Mutations in a nanobody designed against ribosomal protein uS11

The starting design was a nanobody modelled against a strand and a neighbouring helix of small ribosomal subunit protein uS11 from Anaplasma phagocytophilum. All structures and binding effects described here were computed, not measured.

Target sequence: MAVVKKKRNVVVGRVHICATYNNVIVTIADQQGHVLVTTSAGACNFKGSKKSTPYAAQETVARAVKAVIERNGMKTVSVCISGPGAGREAAIRAVQACNLNVTSIKDVTKLPHNGCKLPKRRRV

Starting nanobody, numbered sequentially rather than by an antibody scheme: QVQLQESGGGLVQAGGSLRLSCAASGRTSILDAMGWFRQAPGKEREFVAAILLYRDLSYDADSVKGRFAISRDNAKNTVYLQMNSLKPEDTAVYYCAARRDDTIWLNPEEYDYWGQGTQVTVSS

Folding the sequences together gives this model.
Amino acid sequence: MAVVKKKRNVVVGRVHICATYNNVIVTIADQQGHVLVTTSAGACNFKGSKKSTPYAAQETVARAVKAVIERNGMKTVSVCISGPGAGREAAIRAVQACNLNVTSIKDVTKLPHNGCKLPKRRRV
Amino acid sequence: QVQLQESGGGLVQAGGSLRLSCAASGRTSILDAMGWFRQAPGKEREFVAAILLYRDLSYDADSVKGRFAISRDNAKNTVYLQMNSLKPEDTAVYYCAARRDDTIWLNPEEYDYWGQGTQVTVSS
């Protein structure tokens, strides 16, 4: 965040994980969408192809979650995950392994359809 | 409009395995997620595992991670729960649940359709 002079108590938040072929990016926000922390495998000192590995995903998630637990007292999260990267499953597992209560998990990956069923709830 | 039927429950010794099945019938094309909850005597219904029917995402509770695996066979409108390394604390009535939305919720209140349940008893 651009201006952070004191920590807000944010008990319920949202975890967004983007696991691309090349990187893992974790963003944690409050329920209004205000970002509390964002980090990536690069910010965790992983380089090149190692940024998209399961281990990099685990470390990236753990760093972000530790920050919001310690700084904001976060207890409960919903999870959105996108992307097909190798770290996808490890990132989900890493959130579960933290001391957070997960309420929901949603896959928000935008994928080309190739004769598959159309999304049912894409619009309001 | 949608009916869910569980099968595969029973009595098994600790360390053993069971496979639960949940067959959906009726207007099954409206379902996007299916999963399992369980209820032990004197306890509230708790999330076990769920899977998206048309996306590559499943999620299992921390208490069963590494021991239980959810899978699906869309041609049969059926989801399965493979339960390995069973413990006496896994003893419960297991309920199949389904949603019209592609979000995995851990809260049972978010599920639209329920089966009648199948008893799993794990003896020591």

In CDR3, binder Ile104 and Leu106 made backbone hydrogen bonds with target Ile105 and Thr103, respectively, while binder Asp102 formed a salt bridge with target Lys106. In CDR2, Arg55 paired with target Asp107, and the binder's Leu57 and Tyr59 lay against target Ile105. Framework residues met the target helix at Arg93 and Gln96, and CDR1 reached target Lys120.

Round 1 introduced Asp56Asn in CDR2 and Trp105Ser in CDR3, and predicted binding moved upward. Binder position 56 kept its backbone hydrogen bond to target Arg88, while the small serine only grazed target Thr103 and Ser104, where tryptophan had packed. That packing appeared dispensable, although the contacts did not explain the gain. Both mutations were carried forward.

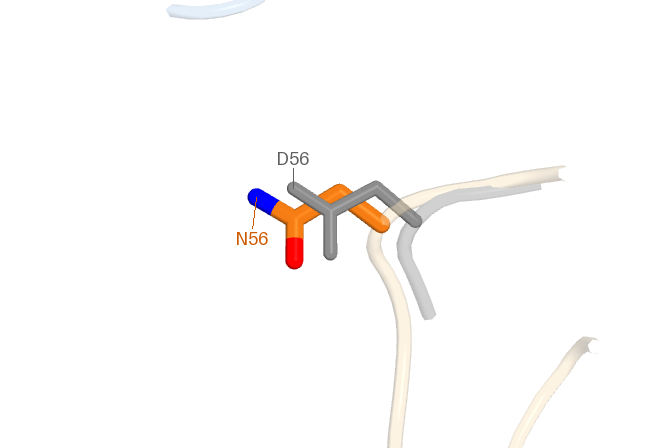
Asp56Asn is shown with the old side chain gray and the new one orange; target residues, blue in close-ups, are too distant to appear. Throughout, dashed lines are the polar contacts of just the one model drawn; a bond that most other predictions lack is treated as absent in the text.

In round 2, the CDR3 mutations Arg100Tyr and Leu106Ser made the binder far inferior to the running best in predicted binding. Binder Arg100 had made no stable contact, whereas Leu106 had both hydrogen-bonded to and rested on target Thr103. Losing the leucine's nonpolar bulk may have contributed, but the variant could not be placed reliably and was dropped.

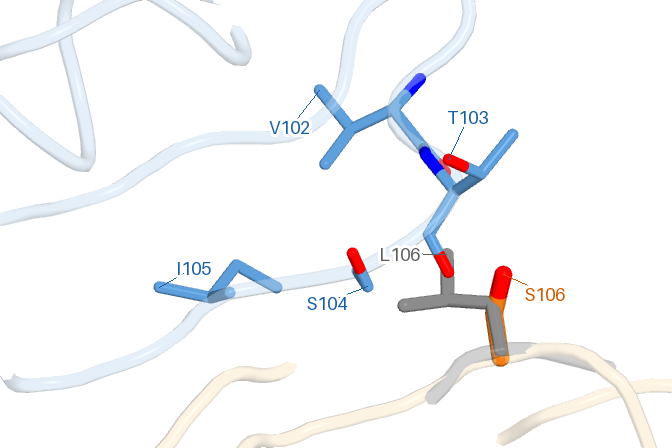
Leu106Ser is overlaid on the earlier pose beside target Val102, Thr103, Ser104 and Ile105.

The round 3 variant, with Arg27Trp and Asp32Trp in CDR1 and Asp102Gln in CDR3, was predicted to bind about as strongly as the running best. Neither CDR1 position engaged the target before or after. Glutamine gave up the salt bridge to target Lys106, and binder Leu57 also left that lysine. New contacts, from binder Asp62 to target Gln96 and binder Ile104 to target Ile105, may have compensated. The mutations were not kept.

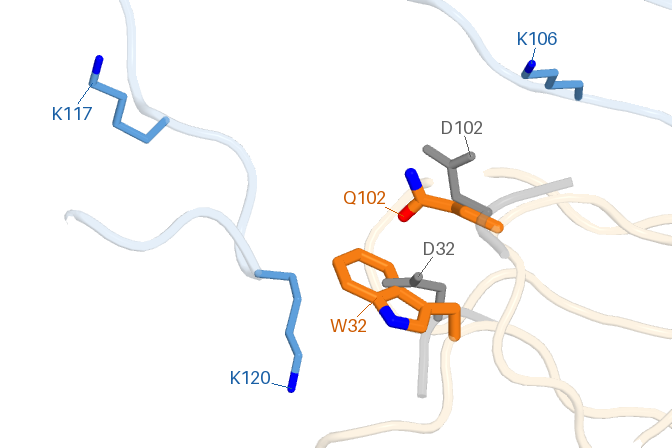
Asp102Gln and Asp32Trp are shown with target Lys106, Lys117 and Lys120.

Round 4 combined Arg55Tyr, Asn56Ser and Leu106Trp, and predicted binding fell sharply. Binder Arg55 had formed a salt bridge with target Asp107, lain against Leu111 and hydrogen-bonded to the Thr109 backbone. Tyrosine cannot supply that charge, and tryptophan might have crowded target Thr103. With no trustworthy pose, these explanations remained tentative, as did the fate of the bond to target Arg88. The variant was discarded.

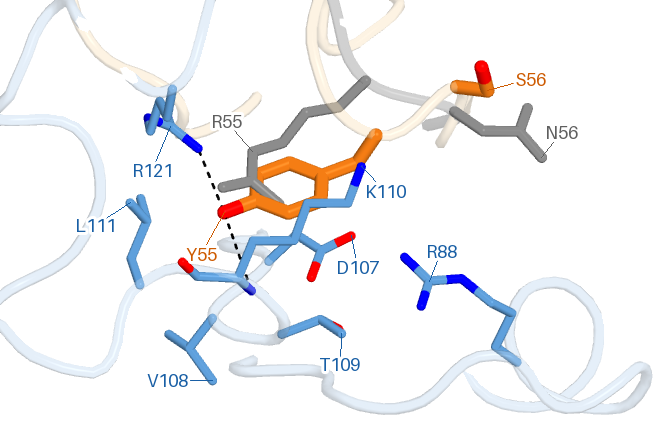
Arg55Tyr and Asn56Ser are shown with target residues including Arg88, Asp107, Thr109 and Leu111.

In terms of modelled binding, Arg27Ser, Arg55Lys and Ser105Asp made the round 5 design inferior to the running best, which stood. Binder Lys55 still touched target Asp107 and bonded to its backbone, but lost the salt bridge and the contacts with target Thr109 and Leu111. Contacts at the other two positions were unchanged, suggesting that arginine's reach and branched head mattered beyond its charge.

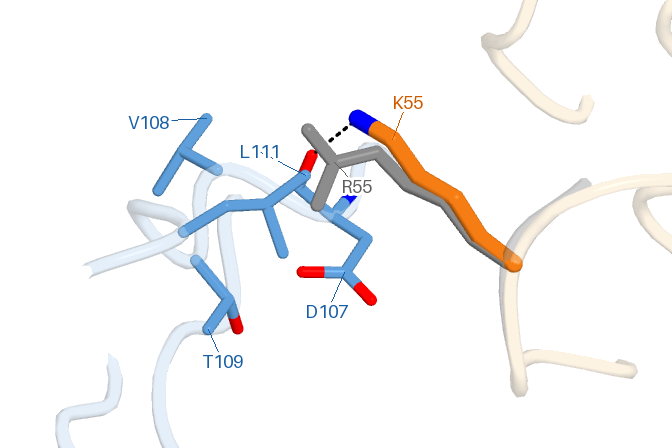
Arg55Lys is shown with target Asp107, Val108, Thr109 and Leu111.

The round 6 variant, carrying Ile30Thr, Asp102Asn and Leu106Glu, was expected to bind less strongly and was not kept. Binder position 30, in CDR1, stayed out of contact. Asn102 traded the salt bridge with target Lys106 for a hydrogen bond to the target Asp107 backbone, while binder Glu106 retained leucine's contacts but brought a charge to a packing site. Binder Leu57 left target Lys106, and binder Tyr59 gained a hydrogen bond to target Gln96. Either change in charge could have been costly.

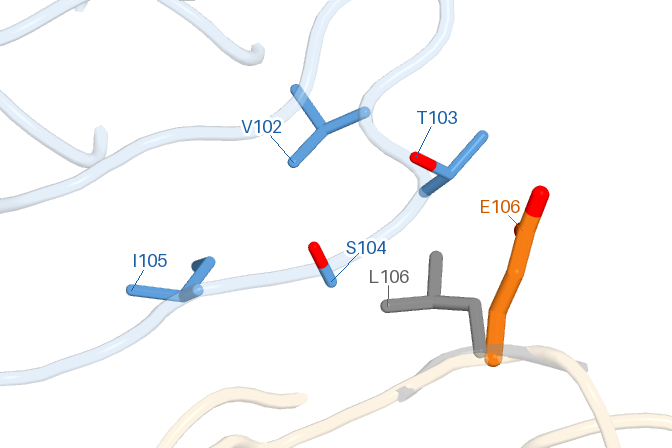
Leu106Glu is shown with target Val102, Thr103, Ser104 and Ile105.

Round 7 placed Leu57Glu and Tyr59Met in CDR2, and computed binding dropped steeply. The leucine had covered target Ile105 and Lys106, and the tyrosine target Ile92, Gln96 and Ile105. Adding a carboxylate and removing a ring probably suited this largely nonpolar patch poorly, although no reliable pose emerged to confirm it. Neither mutation was retained.

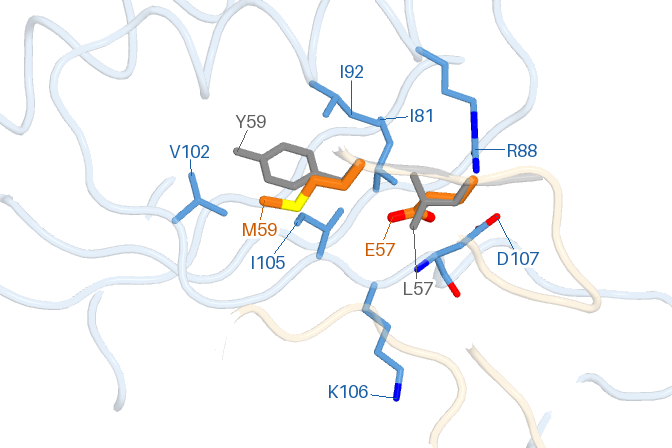
Leu57Glu and Tyr59Met are overlaid on the earlier pose, with target residues including Ile92, Ile105 and Lys106.

In round 8, Leu52Tyr and Tyr59Thr left predicted binding far inferior to that of the running best, which stood. Binder Leu52, in CDR2, had only brushed target Asp107, and the variant's placement was uncertain. Threonine was presumably too short to span target Ile92 and Ile105 as tyrosine had, though Tyr59 was never changed alone.

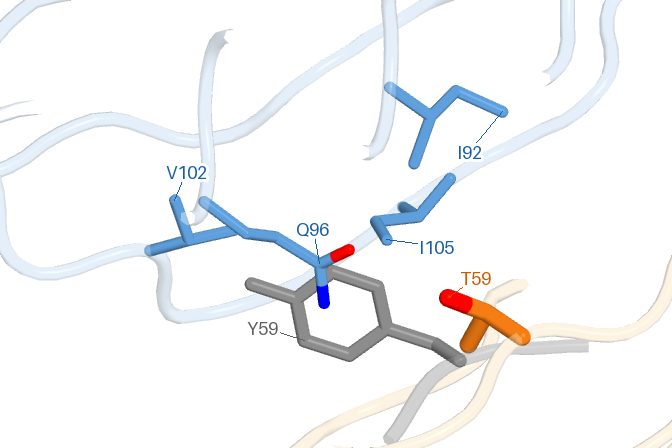
Tyr59Thr is shown with target Ile92, Gln96, Val102 and Ile105.

The round 9 variant, with Ser29Val, Asn56Thr and Leu106Ser, was predicted to bind less strongly and was set aside. Binder position 29, in CDR1, remained free, and Thr56 preserved the backbone bond to target Arg88. Binder Ser106 kept its backbone pairing with target Thr103 but lost the packing, a plausible source of the decline. Because a pose survived here, Leu106Ser alone probably did not account for round 2.

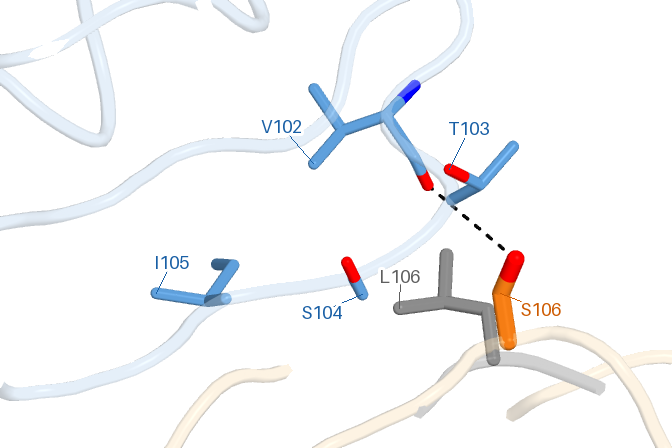
Leu106Ser is shown with target Val102, Thr103, Ser104 and Ile105.

Round 10 introduced Asp32Lys in CDR1 with Asp101Ser and Asn107Arg in CDR3, and predicted binding rose. The longer Arg107 settled against target Thr103, which asparagine had scarcely reached, while binder positions 32 and 101 had no lasting contact before or after. The added packing may have helped, but was not isolated. The gain came despite framework Lys65 approaching the like-charged target Arg93. All three mutations joined the running best.

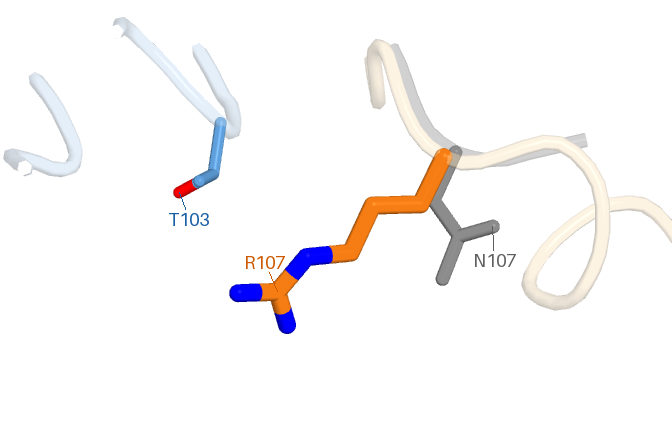
Asn107Arg is shown with target Thr103.

For modelled binding, Asp102Ser and Ile104Leu made the round 11 design far inferior to this new running best, and it was dropped. Binder position 102 exchanged a marginal contact with target Lys106 for one with Ile105. Binder Leu104 kept its backbone bond to target Ile105 and added packing there. However, binder Leu57 left target Lys106, and the hydrogen bond to target Gln96 passed from binder Lys65 to Asp62, suggesting an unfavorable shift across the interface.

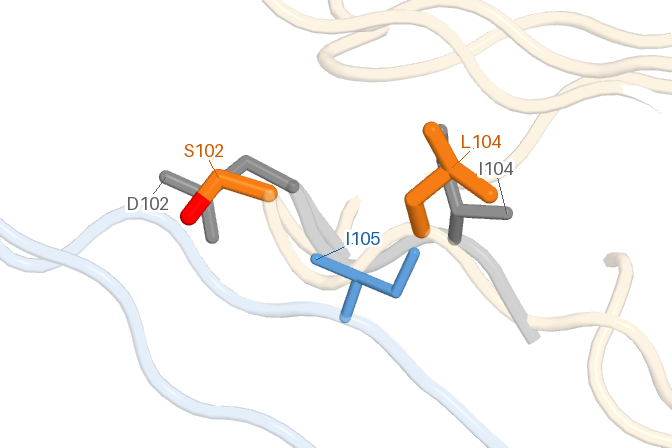
Ile104Leu and Asp102Ser are shown with target Ile105.

The round 12 variant, combining Asp102Ser and Ile104Leu with Glu110Asp in CDR3, was predicted to bind far less strongly and was discarded. Binder Ser102 and Asp110 made no stable contact, and Leu104 again lay against target Ile105. Binder Asp62 gained its bond to target Gln96 and the like-charge approach disappeared, but binder Leu57 and Arg107 lost their packing on target Lys106 and Thr103, respectively. The repeated pair of mutations was the likely cause.

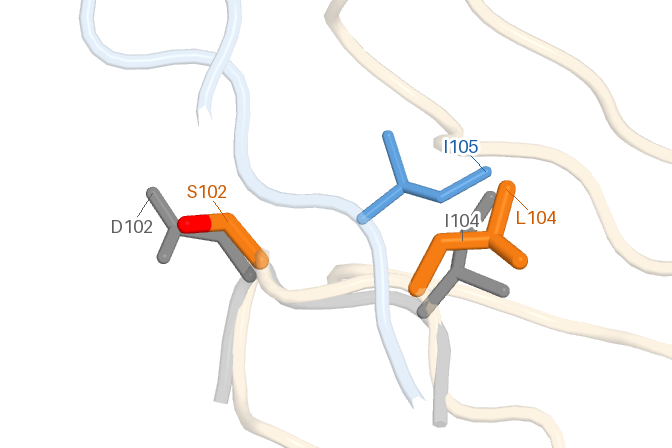
Ile104Leu and Asp102Ser from round 12 are shown with target Ile105.

Round 13 tested Tyr54Arg, Arg100Ile and Ile104Leu, and predicted binding moved downward. Binder positions 54 and 100 stayed off the target, while Leu104 added its usual packing. CDR2 appeared to slip: Asn56 lost its bond to target Arg88, and binder Leu57 moved from target Ile105 and Lys106 to Ile92. Binder Asp62 again bonded to target Gln96. Nothing was carried forward.

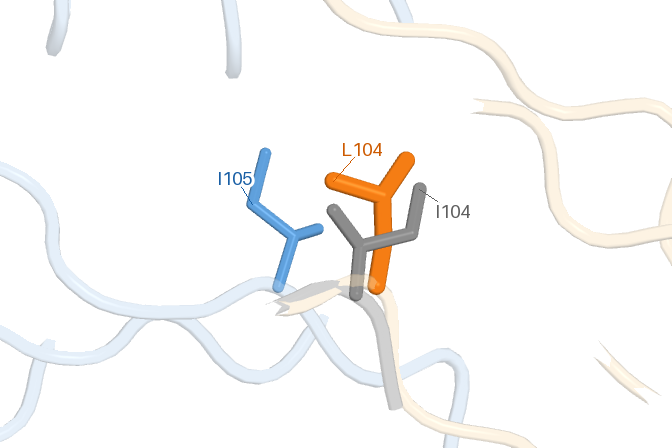
Ile104Leu is shown with target Ile105.

In round 14, Ile30Ser, Lys32Tyr and Ile104Leu gave expected binding inferior to that of the running best, which stood. The two CDR1 positions remained unengaged, and binder Leu104 and Leu106 gained packing on target Ile105 and Val102, respectively. Yet binder Leu57 again left target Lys106, and binder Lys65 lost its bond to target Gln96. Isoleucine's branching near the backbone favors strand geometry, which might explain why the Leu104 variants fared poorly despite their added contact.

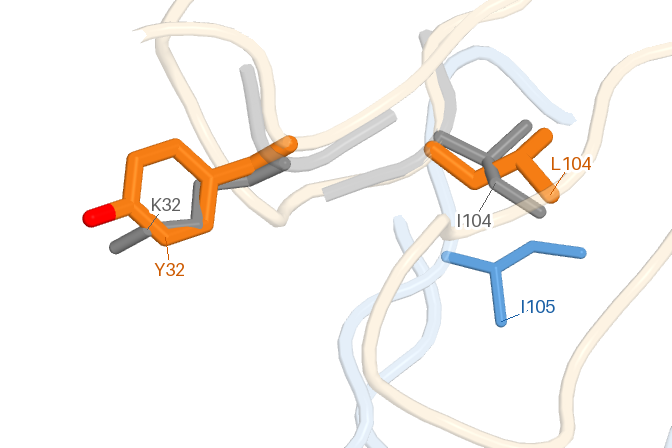
Ile104Leu and Lys32Tyr are shown with target Ile105.

The round 15 variant, with Arg100Ile and Pro108Ala in CDR3, was predicted to bind about as strongly as the running best and was not adopted. Neither position held a target contact before or after, and the result suggested that Arg100Ile had not driven the decline in round 13.

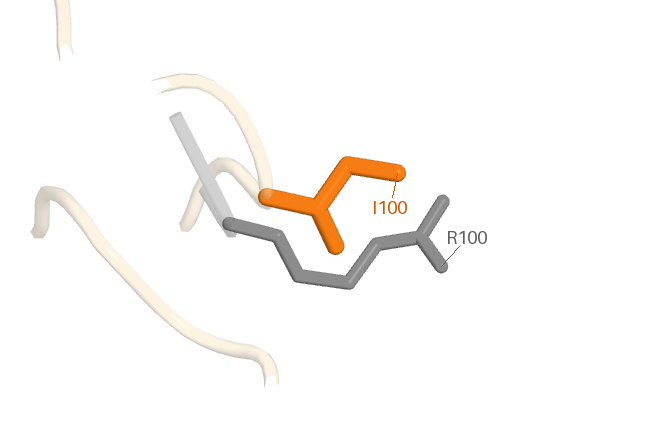
Arg100Ile is shown, with no target residue near enough to draw.

The best design overall came from round 10 and carried Asp32Lys, Asp56Asn, Asp101Ser, Trp105Ser and Asn107Arg. Its predicted binding was far better than that of the start, and its interface was modelled with moderate confidence.

Final sequence: QVQLQESGGGLVQAGGSLRLSCAASGRTSILKAMGWFRQAPGKEREFVAAILLYRNLSYDADSVKGRFAISRDNAKNTVYLQMNSLKPEDTAVYYCAARRSDTISLRPEEYDYWGQGTQVTVSS

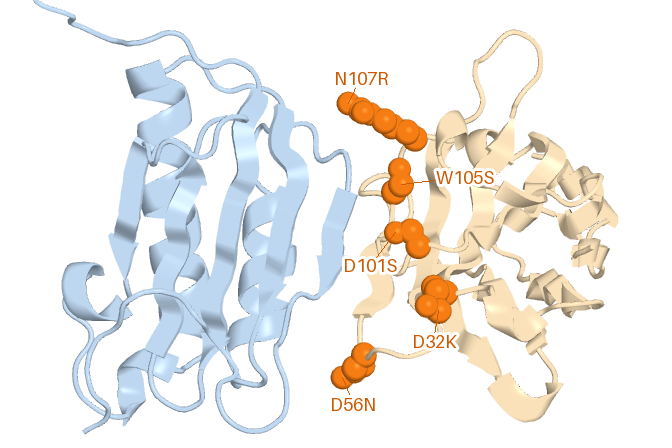
The final complex is shown with the target pale blue, the binder pale orange and side chains differing from the start as orange spheres.

Although no mutation was tested alone, the predictions favored a binder whose CDR3 backbone paired with target Thr103 and Ile105, using isoleucine at binder position 104 and leucine at 106. A small serine sufficed at binder position 105, and a long arginine at 107 added packing on target Thr103. In CDR2, they favored arginine at 55 for target Asp107, a backbone bond from 56 to target Arg88, and a nonpolar leucine at 57 and aromatic tyrosine at 59 over the patch around target Ile105. Framework contacts with target Gln96 completed the interface, while CDR1 contributed no steady contact. The predictions argued against replacing binder Arg55 or Tyr59, placing acidic residues at 57 or 106, greatly resizing Leu106, or exchanging Ile104 for leucine, especially alongside Asp102Ser.